Design review of an antibody Fv against shikimate kinase

An arginine near the start of a helix stands at the centre of this site on shikimate kinase from Gammaproteobacteria. Around it are the loop leading into that helix, a neighbouring helix and several more basic side chains, so the antibody Fv faces a polar and largely positive surface.

Target sequence: MDYTGNVFLVGPMGVGKTTIGRALAEQMQLEFFDSDKEIEASTGANIPWIFDVEGEQGFRERELRMIDTLSKRKQTVLATGGGAILAKKTRKRLKKRGLVVYLRASIKQQVERTSRDKNRPLLRTENPEETIKELMAQREPLYLEVADIIVDTNRKNPRSVSAEIMRQIRKLRAGEAGAEGMGSDEV

Starting Fv: VH: EVQLVQSGAEVKKPGESLKISCKGSGYTFTSSWIGWVRQMPGKGLEWMGDIEPGDSNTYYSEKFKVQVTISADKSISTAYLQWSSLKASDTAMYYCARLAPKGDGAMEYWGQGTLVTVSS VL: DIVMTQTPLSLSVTPGQPASISCRSSQSVLAESGVSVLHWYLQKPGQSPQLLIYETSKRYEGVPDRFSGSGSGTDFTLKISRVEAEDVGVYYCMQEHEIPATFGQGTKVEIK

Computed backbone of the complex, before any changes:
Amino acid sequence: MDYTGNVFLVGPMGVGKTTIGRALAEQMQLEFFDSDKEIEASTGANIPWIFDVEGEQGFRERELRMIDTLSKRKQTVLATGGGAILAKKTRKRLKKRGLVVYLRASIKQQVERTSRDKNRPLLRTENPEETIKELMAQREPLYLEVADIIVDTNRKNPRSVSAEIMRQIRKLRAGEAGAEGMGSDEV
Amino acid sequence: EVQLVQSGAEVKKPGESLKISCKGSGYTFTSSWIGWVRQMPGKGLEWMGDIEPGDSNTYYSEKFKVQVTISADKSISTAYLQWSSLKASDTAMYYCARLAPKGDGAMEYWGQGTLVTVSS
Amino acid sequence: DIVMTQTPLSLSVTPGQPASISCRSSQSVLAESGVSVLHWYLQKPGQSPQLLIYETSKRYEGVPDRFSGSGSGTDFTLKISRVEAEDVGVYYCMQEHEIPATFGQGTKVEIK
């Protein structure tokens, strides 16, 4: 009954990946990691500072390596940054190494949630809503590409989202048991 | 046993402040969310909001968002509901409830209620 | 907000007879998993509410099997197969599919 593999959370900034991920990890009795927090811990600097000093490309290189390291672990919930799926290697690794959950939110919710957070370098602009629309136009096809599970977060708290993730995991596992289809291509 | 014990009944005048409490015992306080529910005299139940005690993240009904503050002090396993300025329309029974720890989200354990009476 | 509408609002029942309470939501409360996030509570006179049924049809621990829930999406029913004196009180449905969580108006069940 209990799932013991990895769960990877992807989705736009402000969707609550860390809060949802922590709740999910507690409910599933898995270890929780947030790739952005691990980057900050390893560098001793916050994300805005890394963007200011190393640029976006420097951050993306750190992000690529950190997600590779963290996704090799077992029995974890890993929350990833909103741009993590931009790297093709990251998309392949996440799909291979666990279940990918796309946490989806409307543009309106993304704007509302990020307006209170100054730690989002890409949204330090005069028109955050337009920036969010542009980011989602680029990124949503990639979230959909990697997702095994999609959960809508609009007008839901992290507890409700975590419960729905677990219900969908149980549903997938019930289907796999009936098919005997564990497949030799699982990691 | 899981228990939620609320502070005692309150009689207040309009304009006064108030903070009522809900103390959890018999479980790890930060492992479950706490919700607040209002019941006006002779009326049904209304969800006011939830709090995650570990991180103090709160989620409000829009109706109550500017009228009350929900908070928690995890060091003493206590959640709070607070008004800065009470109105007569705040007269009601207020319940706290623990949300199911297995993620089904139902309110499985309820406090005994705190009656708040606001009259001029 | 999702409006929950209960019918009837009041019900007088002869002991040992069945009772049925309807709850309708203004929007679907069906989650992507196929679960309708709809719960039933009983508030006995002078008491706090207590959970009876969660996720439409799942009986909470310790709830007698004479209570059953059914439905999906927007239409839900709580049935009591044989009403007993201890079943007196006000029954509420509640959706937790979206914020704000919302309750129905309540159905008062009395013994004739």
């Amino acid at each position: 009954m209990d799932y013991t593999g990895n769960v990877f959370l992807v989705g736009p900034m402000g969707v609550g990946k860390t809060t949802i991920g922590r709740a999910l990890a507690e409910q599933m009795q898995l270890e929780f990691f947030d790739s952005d927090k691990e980057i900050e811990a390893s560098t001793g600097a916050n994300i805005p500072w890394i963007f200011d000093v190393e640029g976006e490309q420097g951050f993306r290189e750190r992000e690529l390596r950190m997600i590779d390291t963290l996704s090799k672990r077992k029995q974890t919930v890993l929350a990833t940054g909103g741009g993590a799926i931009l790297a093709k290697k990251t998309r392949k690794r996440l799909k291979k190494r666990g279940l990918v959950v796309y946490l989806r939110a409307s543009i309106k919710q993304q704007v509302e949630r990020t307006s209170r957070d100054k730690n989002r370098p890409l949204l330090r602009t005069e028109n955050p809503e337009e920036t969010i629309k542009e980011l989602m136009a680029q990124r949503e096809p990639l979230y959909l590409e990697v997702a095994d599970i999609i959960v809508d977060t609009n007008r839901k708290n992290p507890r409700s989202v975590s419960a729905e993730i677990m219900r969908q995991i149980r549903k997938l596992r019930a289907g796999e048991a009936g098919a005997e289809g564990m497949g030799s291509d699982e990691v | 046993e899981v228990q939620l014990v609320q502070s005692g009944a309150e009689v207040k005048k309009p304009g006064e402040s108030l903070k009522i409490s809900c103390k959890g015992s018999g479980y790890t306080f930060t492992s479950s969310w706490i919700g607040w529910v209002r019941q006006m005299p002779g009326k049904g139940l209304e969800w006011m909001g939830d709090i995650e005690p570990g991180d103090s993240n709160t989620y409000y009904s829009e109706k109550f968002k500017v009228q009350v503050t929900i908070s928690a002090d995890k060091s003493i396993s206590t959640a709070y509901l607070q008004w800065s300025s009470l109105k007569a329309s705040d007269t009601a029974m207020y319940y706290c409830a623990r949300l199911a720890p297995k993620g089904d989200g139902a309110m499985e354990y309820w406090g005994q209620g705190t009656l708040v009476t606001v009259s001029s | 907000d999702i409006v929950m509408t209960q019918t009837p609002l009041s019900l007088s029942v002869t002991p040992g007879q069945p009772a049925s309470i309807s709850c309708r939501s203004s929007q679907s409360v069906l989650a992507e998993s196929g679960v309708s996030v709809l719960h039933w509570y009983l508030q006995k006179p002078g008491q706090s509410p207590q959970l009876l049924i969660y996720e439409t049809s799942k009986r909470y621990e310790g709830v007698p099997d004479r209570f059953s829930g059914s439905g999906s999406g927007t239409d839900f029913t709580l049935k009591i197969s044989r009403v007993e004196a201890e079943d007196v009180g006000v029954y509420y449905c509640m959706q937790e599919h979206e914020i704000p969580a919302t309750f129905g108006q309540g159905t008062k069940v009395e013994i004739k």

The structures and binding effects described here come from a structure prediction model, so they are presumably sensible estimates, but none has been measured. Numbering runs sequentially along each chain and follows no antibody scheme. Binder residues are marked VH or VL, and residues with no chain label belong to the target.

In the starting design, the central Arg159 lies against VH Trp33 and VH Leu99 and forms salt bridges with VH Asp50 and VL Glu96. CDR-L3 follows the loop from Arg155 to Asn157, CDR-L1 meets Glu164 and Arg167, and VH Asp55 pairs with Arg22 on the neighbouring helix.

The first variant combines VH G103R in CDR-H3 with VL V37A in CDR-L1, and predicted binding is far weaker. Originally VH Gly103 only grazes Gln27 and Ala163, while VL Val37 just reaches Arg167. The variant cannot be placed reliably on the target. An arginine may crowd this basic site, or the alanine may leave CDR-L1 less supported, but the effects cannot be separated. The starting design remains the running best.

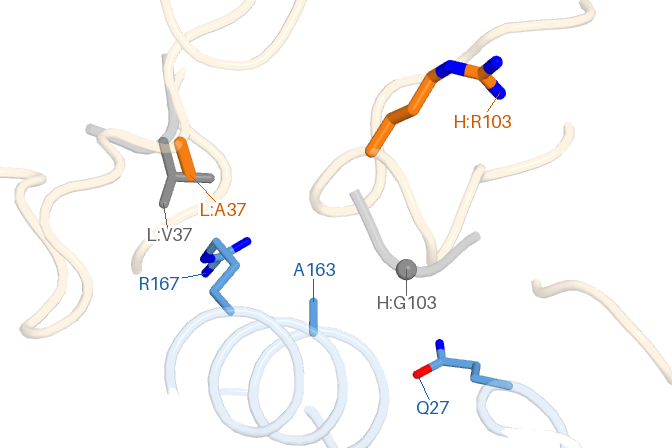
VH G103R and VL V37A are overlaid on the earlier pose near Gln27, Ala163 and Arg167, with old side chains gray, new ones orange and target residues blue. Each close-up shows one of several predicted models, with close polar atoms joined by dashes; the text counts only contacts that most of the models share.

With VL E96T and VL I99W together in CDR-L3, predicted binding is again much weaker. VL Glu96 supplies a salt bridge to Arg159, and VL Ile99 lies along Arg155, Lys156 and Asn157, its backbone hydrogen bonded to that of Arg155. No trustworthy arrangement emerges for the variant. Losing the negative charge and forcing a large ring against the loop are both plausible causes, and neither mutation is kept.

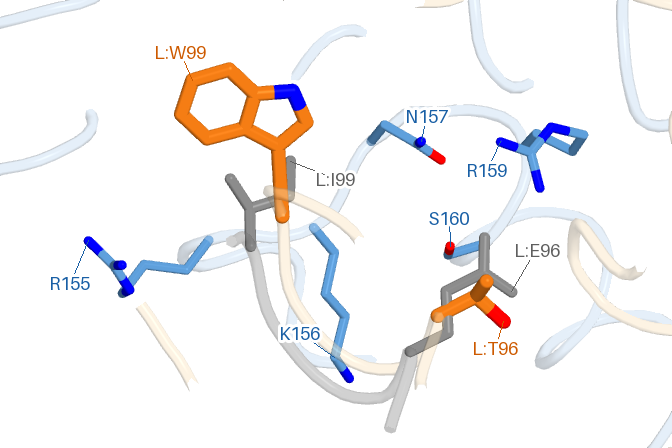
VL I99W and VL E96T are shown with Arg155, Lys156, Asn157, Arg159 and Ser160.

Pairing VH D104G in CDR-H3 with VL A101F in CDR-L3 makes predicted binding stronger. VH position 104 only brushes Ala163, whether it holds aspartate or glycine. VL Ala101 has no consistent contact, whereas the phenylalanine reaches Asn157. Elsewhere VH Trp33 gains contact with Thr19, while VL Glu98 and VL Ile99 lose their packing against Arg155 and Lys156, respectively. The ring may fill a gap and the glycine may let CDR-H3 settle, though neither can be credited alone. Both are carried into the new running best.

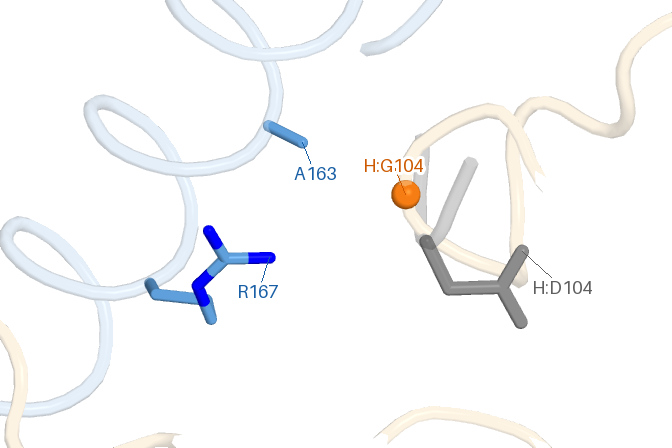
VH D104G is shown beside Ala163 and Arg167.

VL S33E and VL V35W, both in CDR-L1, leave predicted binding far weaker. In the running best, VL Ser33 hydrogen bonds to Glu164 through both backbone and side chain, and also to Arg167, against which VL Val35 rests. The variant's position is too uncertain to read new contacts. Glutamate could be repelled by Glu164 and tryptophan could be too large for the valine's space. The pair is dropped.

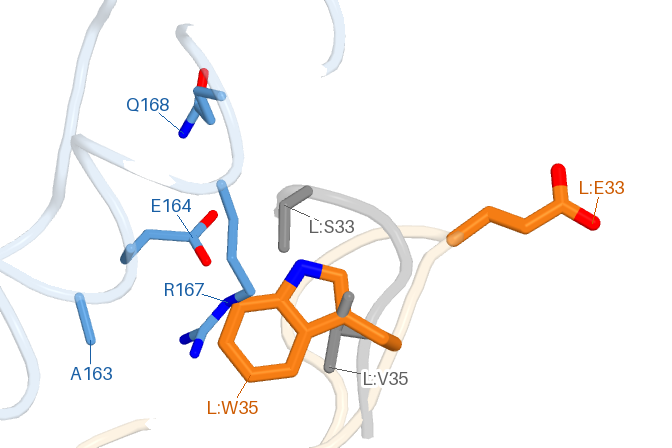
VL S33E and VL V35W are overlaid on the earlier pose with Ala163, Glu164, Arg167 and Gln168.

VH W33F in CDR-H1 leaves predicted binding essentially unchanged. The tryptophan spans Thr19, Pro158 and Arg159, while the smaller phenylalanine keeps only Arg159. Meanwhile VL Glu98 and VL Ile99 recover their packing against Arg155 and Lys156. An aromatic face against the arginine may be the main requirement, or the recovered contacts may offset the loss. The running best keeps tryptophan.

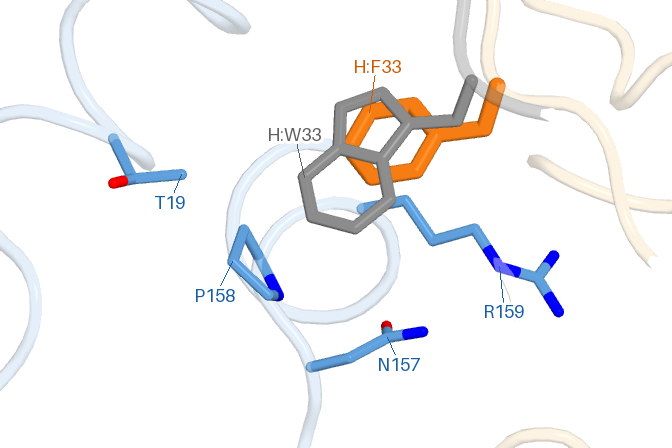
VH W33F appears with Thr19, Asn157, Pro158 and Arg159.

Predicted binding is weaker when VH P101L in CDR-H3 is combined with VL I99E. The proline lightly touches Gln27, and the leucine instead rests against Glu26. At VL position 99, glutamate preserves the backbone bond to Arg155 and adds a hydrogen bond to Asn157, but loses the isoleucine's packing against Arg155. Confining a charged group where a hydrocarbon sat may cost more than the new bond returns, although this pair alone cannot assign the loss. Neither mutation is adopted.

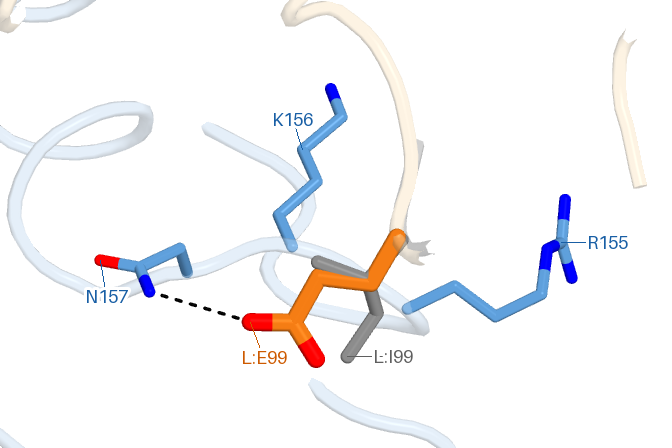
VL I99E is drawn alongside Arg155, Lys156 and Asn157.

Taken alone, VH P101L gives about the same predicted binding as the running best. The leucine makes only glancing contact with Gln27 and Arg159, and VH Trp33 loses Thr19. This tolerance points to VL I99E as the likely liability in the previous variant. Proline stays.

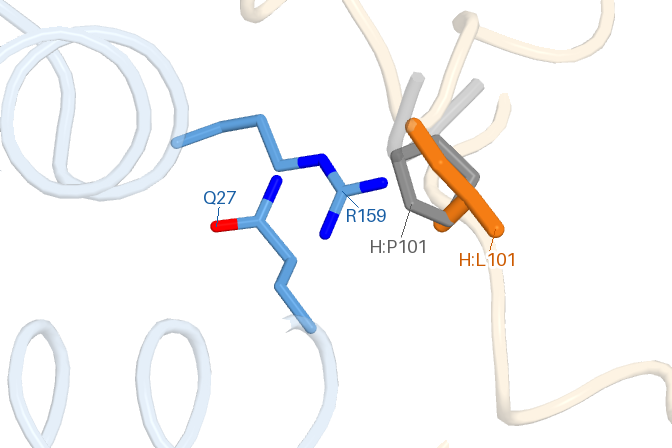
VH P101L is shown near Gln27 and Arg159.

The single mutation VL S33Q makes predicted binding much weaker. The serine's close network with Glu164 and Arg167 gives way to a complex that cannot be modelled with confidence. Glutamine is neutral and can also form hydrogen bonds, so polarity alone appears insufficient. The position probably needs the short reach of serine, which is retained.

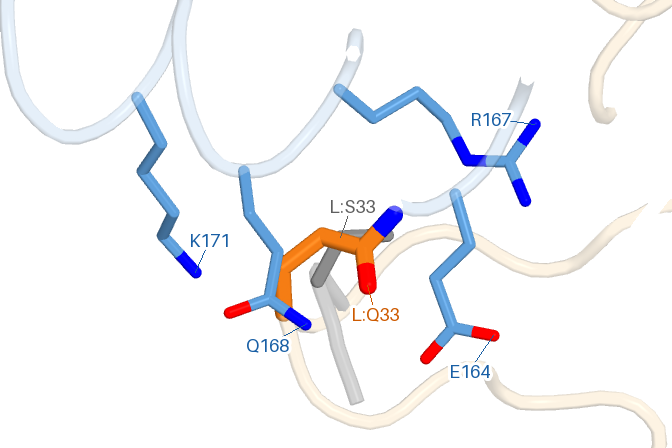
VL S33Q is shown with Glu164, Arg167, Gln168 and Lys171.

With VH G54Y in CDR-H2, predicted binding is stronger. The glycine has no lasting contact with the target, while tyrosine lies against Arg22, the arginine that VH Asp55 pairs with. Aromatic rings associate favorably with arginine's flat, charged end and its aliphatic stem, which plausibly explains the gain. The tyrosine joins VH Gly104 and VL Phe101 in the running best.

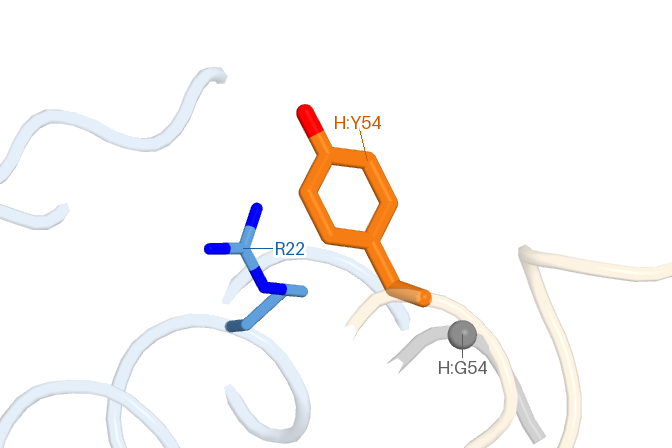
VH G54Y is shown next to Arg22.

Combining VH S32R in CDR-H1 with VH Y59V in CDR-H2 results in weaker predicted binding. The serine makes no regular contact, but the arginine forms a salt bridge with Glu26, and another appears between VH Glu52 and Arg22. Valine touches Pro158, as the tyrosine does. These contacts do not explain the decline, though exposed salt bridges often yield little and valine offers less surface than tyrosine. The running best stands.

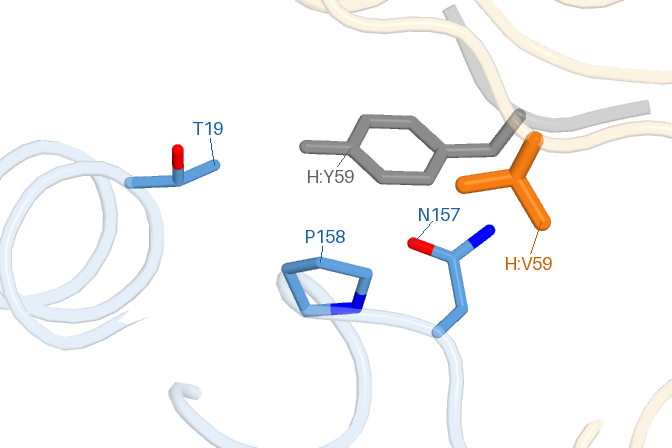
VH Y59V appears with Thr19, Asn157 and Pro158.

VH Y54W gives weaker predicted binding. Both rings lie against Arg22, so the contact partner does not distinguish them. Since tyrosine outperforms both glycine and tryptophan, its particular size or its hydroxyl may suit this spot, and it is kept.

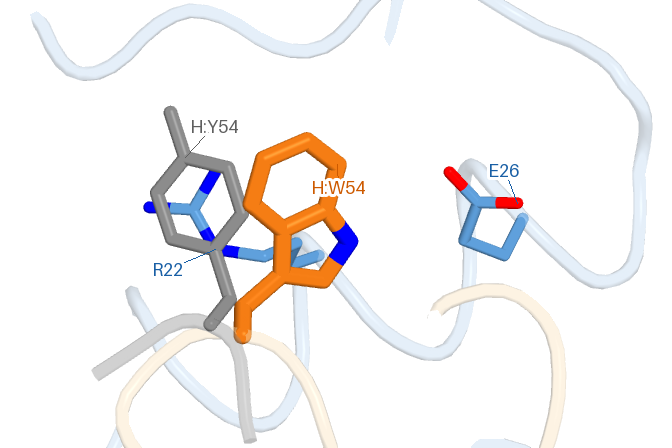
VH Y54W is drawn with Arg22 and Glu26.

Predicted binding becomes far weaker with VH D50L in CDR-H2. In the running best the aspartate hydrogen bonds to Asn157. Leucine is similar in size but cannot make that bond and scarcely meets the asparagine, and VH Leu99 also loses its contact with Arg159. The carboxylate probably helps organize the centre of the interface, and it stays.

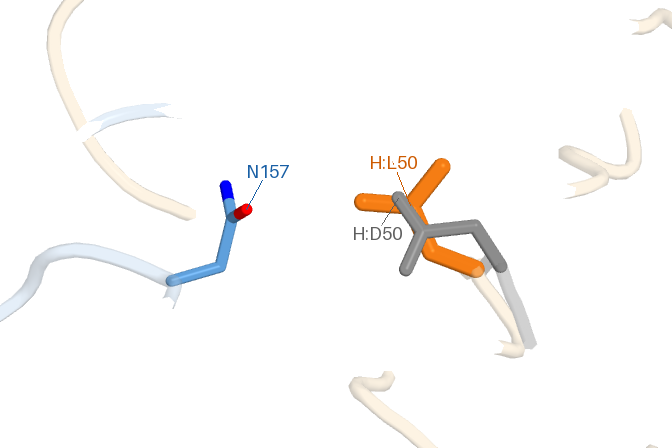
VH D50L is shown beside Asn157.

A variant carrying VH S32R and VL E96H also has much weaker predicted binding. The arginine again pairs with Glu26. VL Glu96, which in the running best sits against Ser160 and bonds to it through backbone and side chain, becomes a histidine that hardly reaches it. VH Leu99 loses Arg159, while VH Tyr59 gains Asn157. The lost Ser160 bonds are a likely cause, but VH S32R is never tested alone and may contribute. Both are discarded.

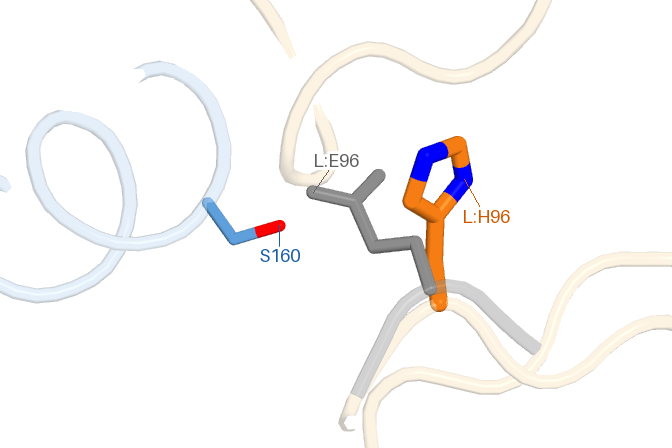
VL E96H is shown beside Ser160.

When VH P101L accompanies VL I99R, predicted binding is far weaker. Leucine preserves the backbone hydrogen bond that the proline now makes to Gln27. The arginine keeps the backbone bond to Arg155 and adds hydrogen bonds to Asn157 and the Lys156 backbone, but it gives up packing against Lys156 and brings its positive charge close to Arg113. Because VH P101L alone makes little difference in an earlier background, the arginine is the probable cause, perhaps through repulsion. The variant is set aside.

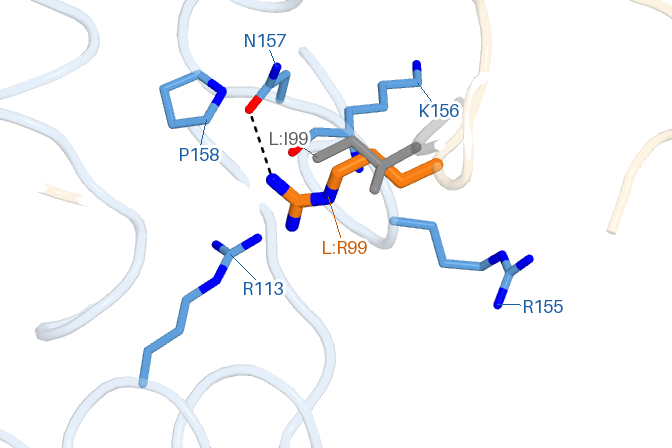
VL I99R is shown among Arg113, Arg155, Lys156, Asn157 and Pro158.

VH G104K produces much weaker predicted binding. The glycine's backbone hydrogen bonds to Arg159 in the running best, whereas lysine holds no stable contact with the target. A side chain may prevent the loop from taking the required shape, and a positive one is probably unwelcome near the arginine. Glycine remains.

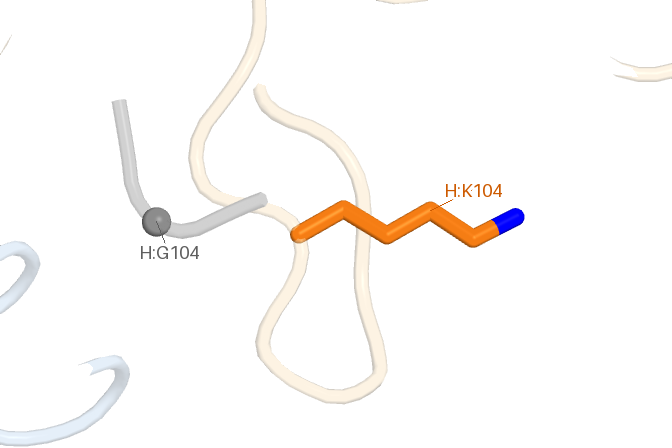
VH G104K is shown with the old binder overlaid on the new pose, where no target residue is near enough to draw.

Together, VH G104V and VL S33L make predicted binding far weaker. The valine's backbone bonds to Asn157 in place of Arg159, and the leucine still touches Arg167 but makes none of the serine's hydrogen bonds. The Fv shifts, bringing VH Tyr59 against Arg113 and both VH Glu62 and VH Lys65 near Glu112, the lysine in a salt bridge. It loses the links from VH Asp50 to Asn157, VL Glu32 to Glu164 and VL Val35 to Arg167. Added bulk at either position could displace the binder, and neither mutation is kept.

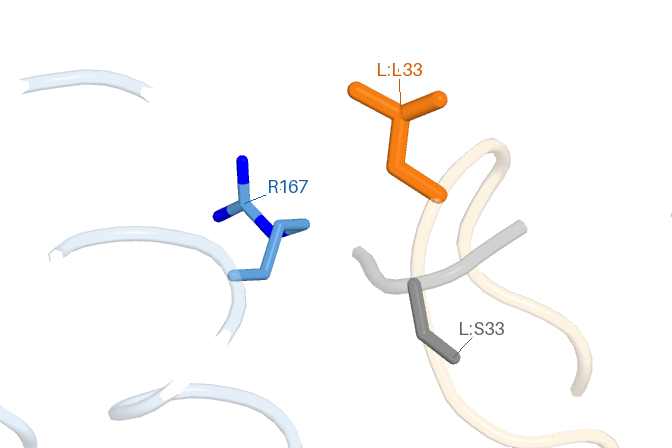
VL S33L is shown near Arg167, with the old binder overlaid on the new pose.

For VH S31F in CDR-H1, predicted binding is weaker. The serine only skims Glu26, while phenylalanine presses against it. A nonpolar ring is a poor partner for a carboxylate and may shield it from water without offering a hydrogen bond. The serine stays.

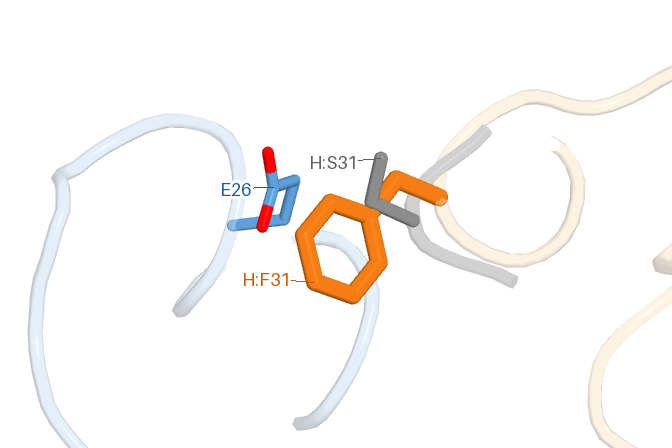
VH S31F is shown next to Glu26.

The best design overall carries VH G54Y, VH D104G and VL A101F. Its predicted binding is far stronger than that of the starting Fv, and its interface is modelled with confidence.

Final Fv: VH: EVQLVQSGAEVKKPGESLKISCKGSGYTFTSSWIGWVRQMPGKGLEWMGDIEPYDSNTYYSEKFKVQVTISADKSISTAYLQWSSLKASDTAMYYCARLAPKGGGAMEYWGQGTLVTVSS VL: DIVMTQTPLSLSVTPGQPASISCRSSQSVLAESGVSVLHWYLQKPGQSPQLLIYETSKRYEGVPDRFSGSGSGTDFTLKISRVEAEDVGVYYCMQEHEIPFTFGQGTKVEIK

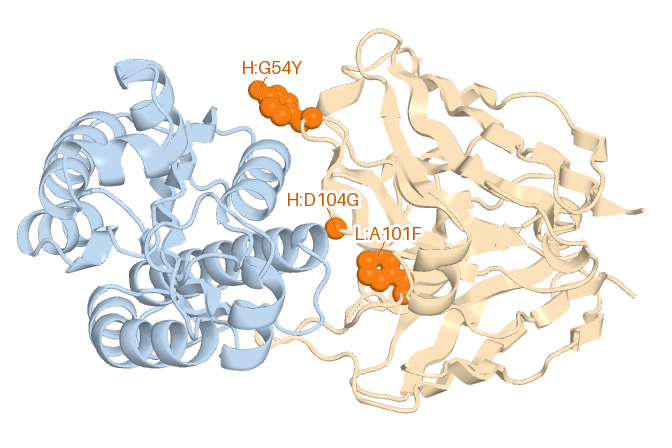
The whole final complex shows the target in pale blue and the binder in pale orange, with side chains that differ from the start as orange spheres.

The predictions favor a binder that surrounds Arg159 with an aromatic ring at VH position 33, either tryptophan or phenylalanine, along with VH Leu99 and the CDR-H3 backbone, with glycine at VH position 104. Around that centre they favor closely fitted polar groups: VH Asp50 for Asn157, VL Glu96 for Ser160, and the short VL Ser33 for Glu164 and Arg167. The target loop is best served by VL Ile99, with VL Phe101 beside Asn157, although the phenylalanine's benefit is seen only together with the glycine. At the rim, Arg22 favors tyrosine at VH position 54, while VH Asp55, VL Glu55 and VL Glu98 complement the basic surface.

The predictions argue against longer side chains at VL position 33 or VH position 104, either charge at VL position 99, removal of the central acids, tryptophan at VH position 54 and phenylalanine facing Glu26. Extra hydrogen bonds and salt bridges appear in several variants with weaker predicted binding, so preserving the existing fit is favored over simply adding contacts.